Target, an aspartyl protease family protein from a Candidatus Rokubacteria bacterium: MGQFSIKLRIWPAHTPEKGQQLEFLVDTGAAYTVVPRSILDAIGCLPSTKRTVVLPDGREEIWDLTYIVMALGGEEAPTPCLMGPSNGLTLLGAVTLEQFGLGVDPLHRRLVPVRAPIA

Starting nanobody (VHH): QVQLQESGGGLVQSGGSLRLSCAASRNISSNFLIGWYRQAPGNQRELVASIFPGDYTTYVDSVKGRFTISRDIAENTVYLQMNSLNPEDTAVYYCKGVWFTRKGSEQYWGKGTQVTVSS

Modelled complex:
């Protein structure tokens, strides 16, 4: 059993008081962290650029990418975040894990430090 | 204590350009966020543009396409290139820096530089 969720606080860089705690599904198959757009809009995150995403049925869509600040493992850092469907999942992706120097221990369902970048 | 020093403000005619500089006393290579804000008389200070690690940028709608935020890591300086200025851009412009540490984040404001756009 490898999949698990963790609770993390996120906030927009310019208004940290609007932060909130979300439950993230850890998903190393996802390149970018994903947060529902309704949440990101409500806390005031602005889109920066766009990315092509591939849906499970093989269709491609273009989603906005923004930047959030995340508290993880006793550190705070900015991380790119896809603005996903408002009724969709909240995913913690590989880029964010690499930025925090973390890997996944699926046996113990936890994040662990790594000595070198995974990618 | 980090210090931020803005420069490059002044008087310019409508349609003109200015380049603001924000010199930092602390390294801006990683784990940072810098934004430009402005405050016109009688108004609240508002975000104008932000730059994140990886040179991801955001802009408010009123300046998109006219203003460009950038950085020079070697000079420890963030720039705001302002083109096609109009009188509504008249304000004191401030830079704000956020540095992320193991303990959290540290935030600093510059003292501001006046931009006046005449018709």
């Amino acid at each position: 059993m490898g999949q698990f969720s963790i609770k993390l606080r996120i906030w927009p860089a310019h208004t940290p008081e609007k932060g909130q705690q979300l439950e993230f599904l850890v998903d190393t198959g996802a390149a970018y962290t994903v947060v529902p757009r309704s949440i990101l809009d409500a806390i005031g995150c602005l889109p920066s650029t766009k990315r092509t995403v591939v849906l499970p049925d093989g269709r491609e869509e273009i989603w906005d990418l923004t930047y959030i600040v995340m508290a993880l493992g006793g550190e705070e850092a900015p991380t790119p975040c896809l603005m996903g469907p408002s009724n969709g999942l909240t995913l913690l992706g590989a880029v964010t894990l690499e930025q925090f120097g973390l890997g996944v221990d699926p046996l113990h369902r936890r994040l662990v430090p790594v000595r070198a970048p995974i990618a | 204590q980090v210090q931020l020093q803005e420069s490059g403000g002044g008087l310019v005619q409508s349609g003109g350009s200015l380049r603001l500089s924000c010199a930092a006393s602390r390294n801006i290579s990683s784990n940072f966020l810098i934004g430009w804000y402005r405050q016109a008389p009688g108004n609240q200070r508002e975000l104008v543009a932000s730059i994140f690690p990886g040179d991801y940028t955001t802009y408010v709608d009123s300046v998109k396409g006219r203003f460009t935020i950038s950085r020079d890591i070697a000079e420890n300086t963030v720039y705001l290139q302002m083109n096609s200025l109009n009188p509504e851009d008249t304000a004191v412009y401030y830079c704000k820096g956020v540095w992320f540490t193991r303990k959290g984040s540290e935030q600093y404001w510059g003292k501001g530089t006046q931009v006046t756009v005449s018709s």

Numbering is sequential along each chain and follows no antibody scheme. All structures and outcomes are predictions, with no affinity measurements behind them.

The target site comprises strand residues S48, R51, L65, Y67, V69, E76, A77, P78 and P80, and loop residues A13, H14, L46 and P47. The binder's CDR1 starts out against target A13, and its framework against H14. CDR2 covers the area around target S48 and Y67, while CDR3 meets V69 and the stretch from E75 to P78.

The first variant, F100→H in CDR3, is computed to be unfavorable relative to the starting design. Binder F100 rests on target V69, E76, A77 and P78, whereas the histidine variant cannot be placed reliably. A smaller, more polar ring probably suits this largely nonpolar patch less well.

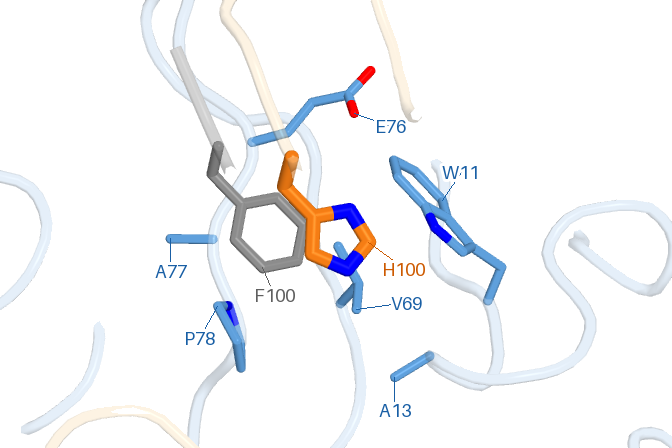
F100→H near target V69, E76, A77 and P78, with the old side chain gray, the new one orange and target residues blue. Here and below, any dashes link polar atoms that lie close in one sampled model; a bond that most other predictions lack is treated as absent in the text.

L33→V in CDR1 is computed to be strongly favorable and becomes the running best. Leucine touches target A13, while valine meets both A13 and H14. The shorter side chain may let this target loop settle closer while keeping the contact nonpolar.

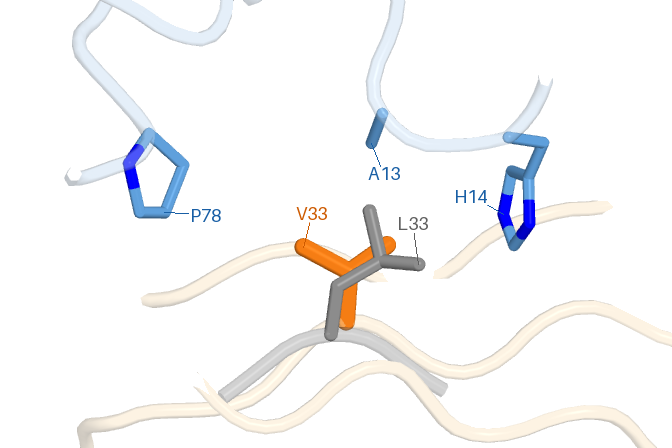
L33→V beside target A13, H14 and P78.

P53→N in CDR2 is computed to be unfavorable. Proline lies against target Y67 and P78 and hydrogen-bonds to Y67 through its backbone. Asparagine only grazes Y67, and binder S50 loses a hydrogen bond to target H14. Proline likely supplies both a compact nonpolar surface and a restraint on loop shape.

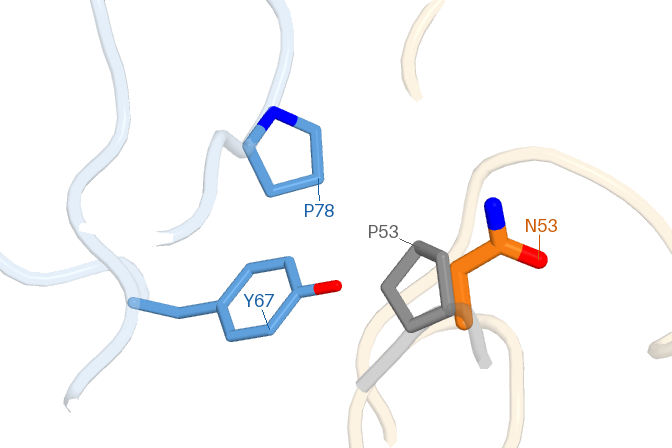
P53→N with target Y67 and P78.

The pair P53→Y/F100→K is computed to be strongly unfavorable. Both original residues touch target P78, and without them no dependable binding mode emerges. A bulky ring in CDR2 and a charge on the nonpolar patch could each be responsible.

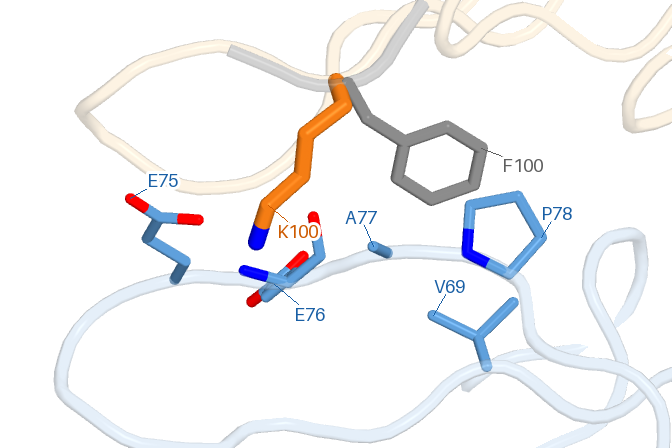
F100→K, overlaid on the earlier design's pose, near target V69 and E75 to P78.

For T57→A in CDR2, the computed effect is neutral, and threonine stays. Either residue hydrogen-bonds to target S48 through its backbone, which suggests that the side chain contributes little.

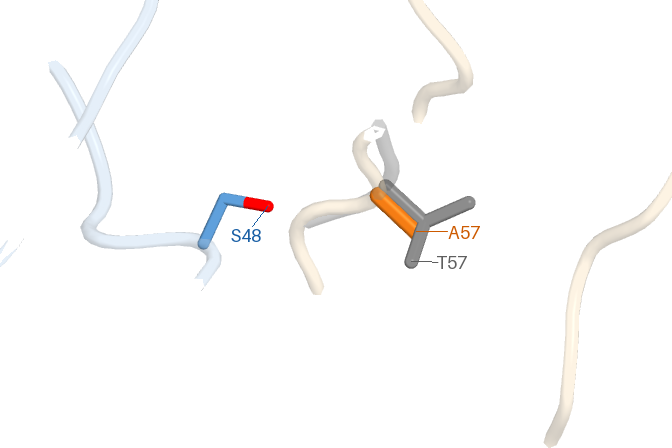
T57→A next to target S48.

V33→L/T58→A is computed to be strongly unfavorable. The variant gives up valine's fit against target A13 and H14, trims the CDR2 threonine that meets target L46 and S48, and has no reliable placement. Leucine has already proved the poorer choice at 33, so the cost of alanine itself is unknown.

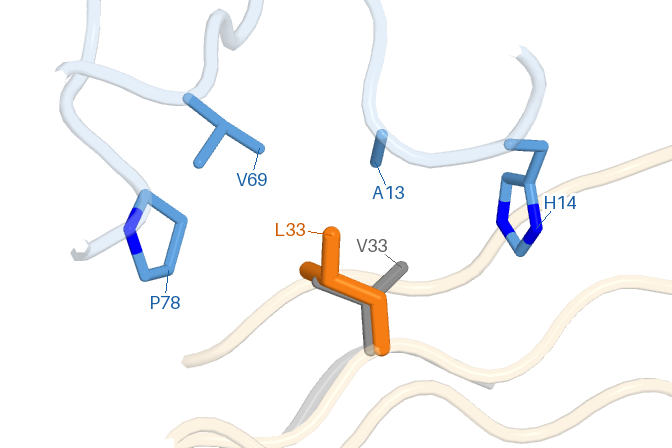
V33→L among target A13, H14, V69 and P78.

V33→D/F100→Y is also computed to be strongly unfavorable, and its bound arrangement is uncertain. Aspartate may bury a charge where valine meets target A13 and H14, while tyrosine adds a hydroxyl to the ring that covers target V69 and P78. Their effects cannot be separated.

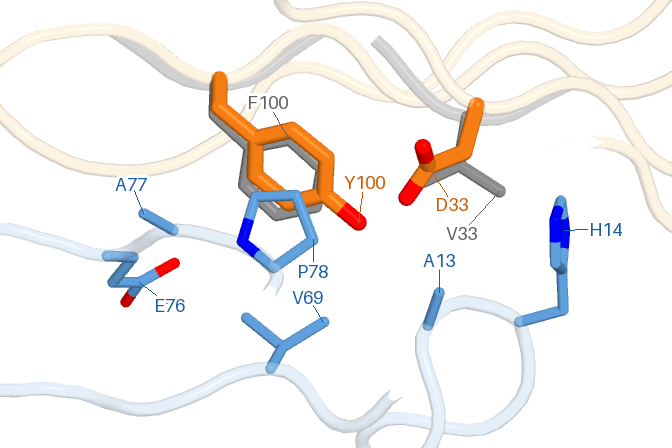
V33→D/F100→Y with target A13, H14, V69 and P78.

In CDR2, F52→L/Y56→F is computed to be unfavorable by a wide margin. In the running best, F52 leans on target Y67, while Y56 touches target T49, L65 and Y67 and hydrogen-bonds to R51. The mutations remove the ring at 52 and the hydroxyl at 56, and no trustworthy complex results.

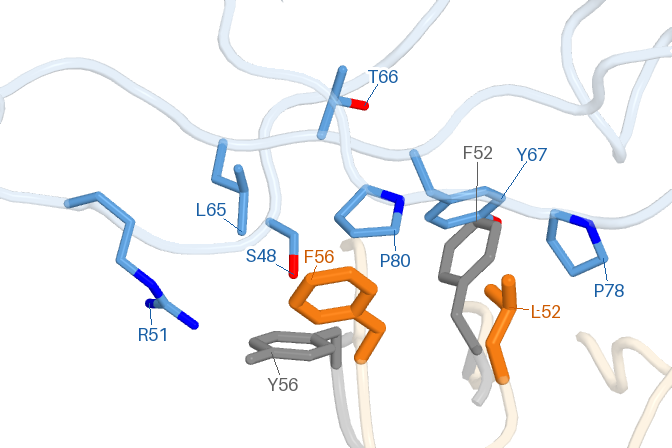
F52→L/Y56→F near target R51, L65 and Y67.

Y56→W/F100→I is computed to be strongly unfavorable, again without a well-defined complex. Tryptophan is bulkier than tyrosine and lacks the hydroxyl suited to target R51, while isoleucine offers no flat ring to target V69 and P78. Either change could spoil the fit.

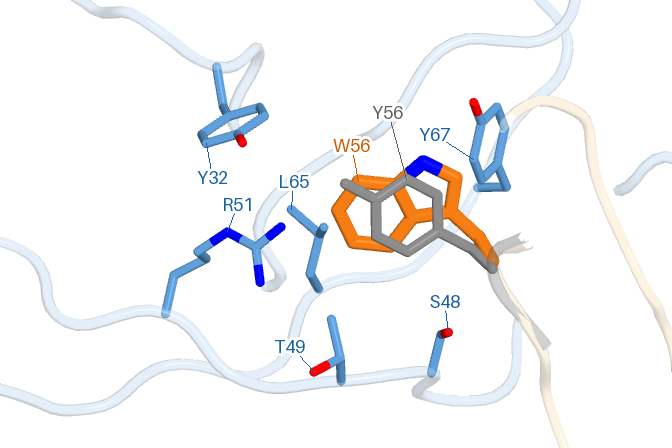
Y56→W near target T49, R51, L65 and Y67.

Combining P53→L/F100→Y is computed to be strongly unfavorable. Leucine still touches target Y67 but loses the backbone hydrogen bond and the contact with P78. Tyrosine keeps target V69 but leaves E76, A77 and P78 for W11 and A13, hydrogen-bonding to W11 and the A13 backbone. Contacts around target H14 also rearrange: binder Y37 moves its hydrogen bond to the backbone, S50 loses its own, and V98 comes into contact. The new interactions apparently do not make up for those displaced.

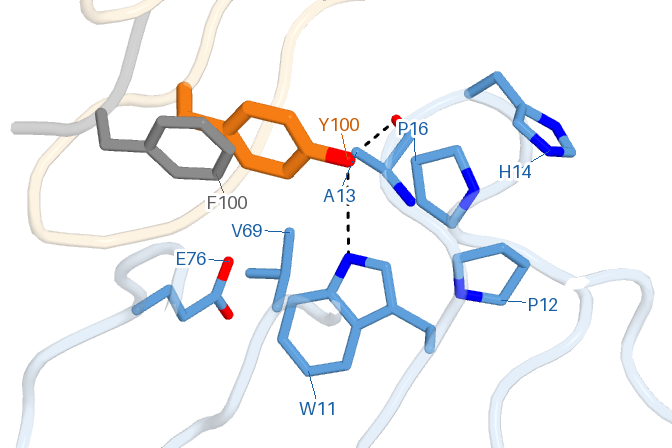
F100→Y among target W11, A13, H14, V69 and E76.

F52→A/Y56→F is computed to be about neutral and is not carried forward. Alanine still reaches target Y67. Phenylalanine keeps target T49 and L65 and trades Y67 and the R51 hydrogen bond for S48 and P80, while binder S50 loses its bond to target H14. This variant differs from F52→L/Y56→F only at 52, which implicates leucine in that earlier loss. Since larger and smaller residues are both accommodated, its branched shape may be the difficulty.

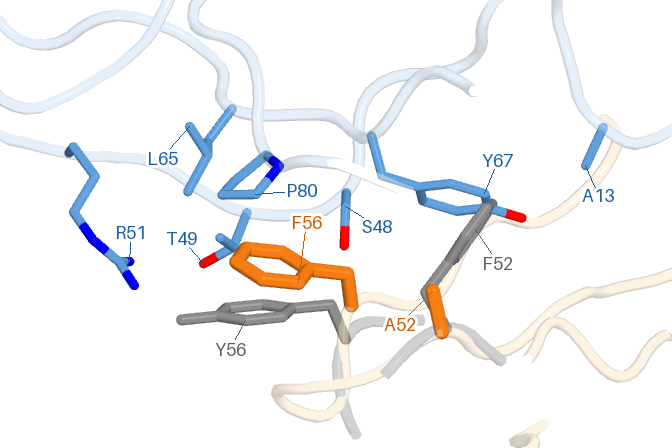
F52→A/Y56→F with target S48, R51, L65, Y67 and P80.

F32→S/F52→A is computed to be favorable and joins V33 in the running best. Position 32 in CDR1 has no persistent target contact with either residue, and A52 stays against target Y67. Binder V33 now also reaches Y67, S50 switches its hydrogen bond from target H14 to Y67, and Y56 gains target P80. The hydrogen bonds from binder P53 to Y67 and from binder Y56 to R51 disappear. A small residue at 52 may let its neighbors gather around Y67, although neither mutation is tested alone.

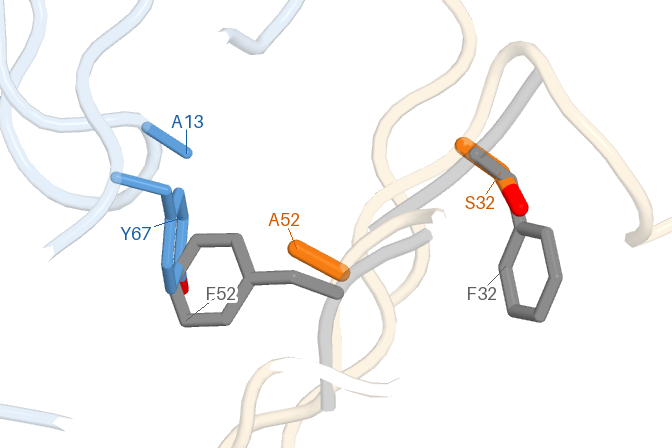
F32→S/F52→A with target A13 and Y67.

The single mutation T58→Y is computed to be strongly unfavorable. Threonine by now nestles against target L46, S48 and Y67, whereas the tyrosine variant finds no reliable position. The space is probably too tight for an aromatic ring.

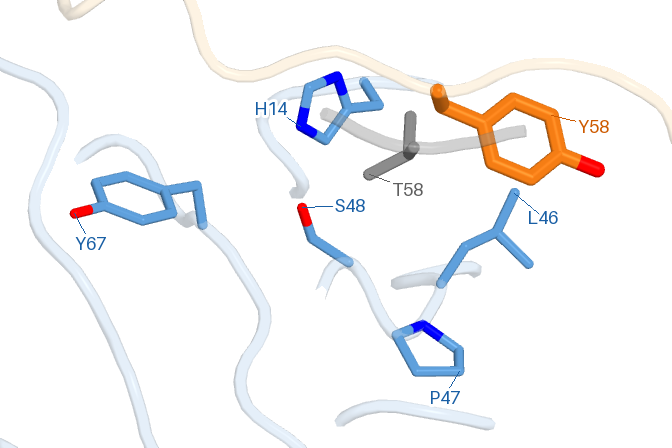
T58→Y beside target L46, P47, S48 and Y67.

S29→L/T57→A is computed to be favorable, and both mutations enter the running best. Neither serine nor leucine at CDR1 position 29 engages the target consistently, and A57 retains the backbone hydrogen bond to target S48. The neutral result for T57→A in an earlier background hints at a role for L29, but the contacts do not explain the gain.

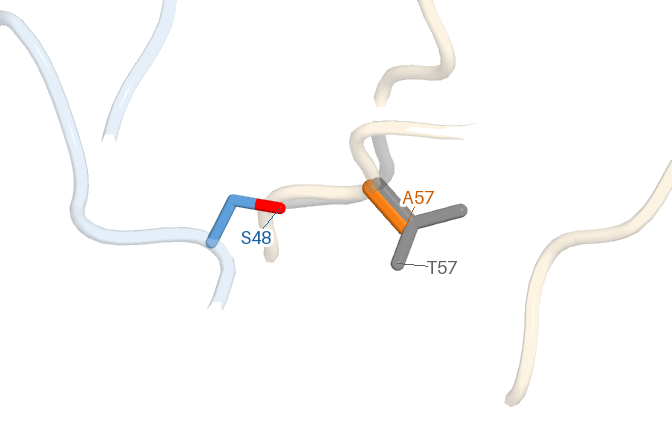
T57→A alongside target S48.

P53→L/A57→N is computed to be strongly unfavorable. Leucine keeps proline's contact with target P78 and adds T79, and asparagine preserves the backbone bond to target S48. With no contact lost, the cause is unclear, though a less restrained CDR2 would agree with the other proline replacements.

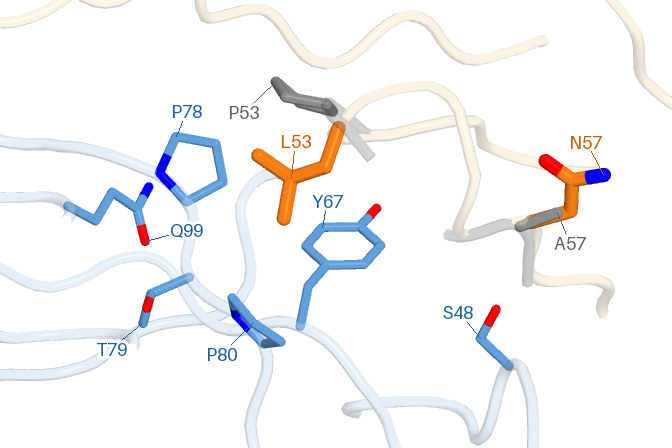
P53→L/A57→N near target S48, P78 and T79.

P53→E/Y56→F is likewise computed to be strongly unfavorable. Glutamate leaves target P78 and only brushes Q99, whereas phenylalanine keeps tyrosine's contacts with target L65 and P80. Exchanging proline for a flexible, charged residue is the likelier cause, although the pair does not isolate it.

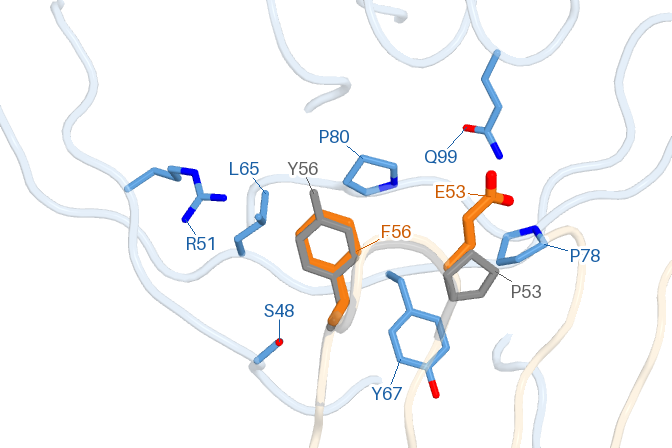
P53→E/Y56→F near target L65, P78, P80 and Q99.

The best design overall carries S29→L/F32→S/L33→V/F52→A/T57→A. It is computed to be far more favorable than the start, and its interface is predicted with confidence.

Final sequence: QVQLQESGGGLVQSGGSLRLSCAASRNILSNSVIGWYRQAPGNQRELVASIAPGDYATYVDSVKGRFTISRDIAENTVYLQMNSLNPEDTAVYYCKGVWFTRKGSEQYWGKGTQVTVSS

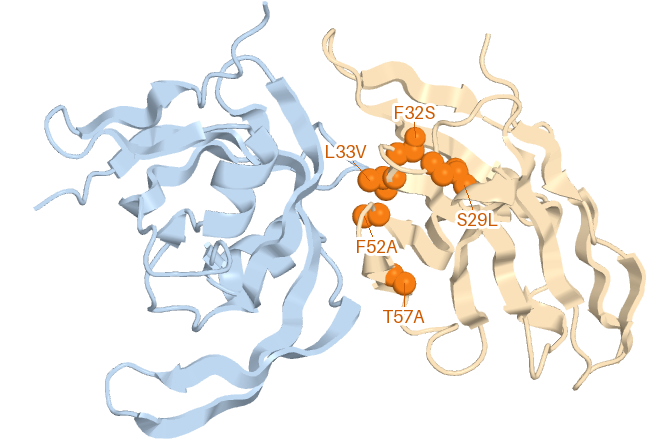
The final complex, with the target pale blue, the binder pale orange and side chains that differ from the start as orange spheres.

The predictions favor a compact, largely nonpolar binder surface around target Y67 and P78. It is carried by valine at 33 against target A13, Y67 and P78, proline at 53 against P78, threonine at 58 against L46, S48 and Y67, and phenylalanine at 100 across V69, E76, A77 and P78. Alanine suffices at 52, and an aromatic ring at 56 covers target L65 and P80, with its bond to R51 apparently dispensable. Binder L47 rests on target H14, and hydrogen bonds run from binder S50 to Y67, from binder S105 to E76, and from the backbone of binder A57 to S48. L29 and S32 accompany gains without steadily touching the target.

The predictions argue against replacing P53 or F100, restoring leucine at 33, or placing a large ring at 58. Leucine at 52 is disfavored alongside F56, while aspartate at 33 and tryptophan at 56 are suspect only on the evidence of paired mutations.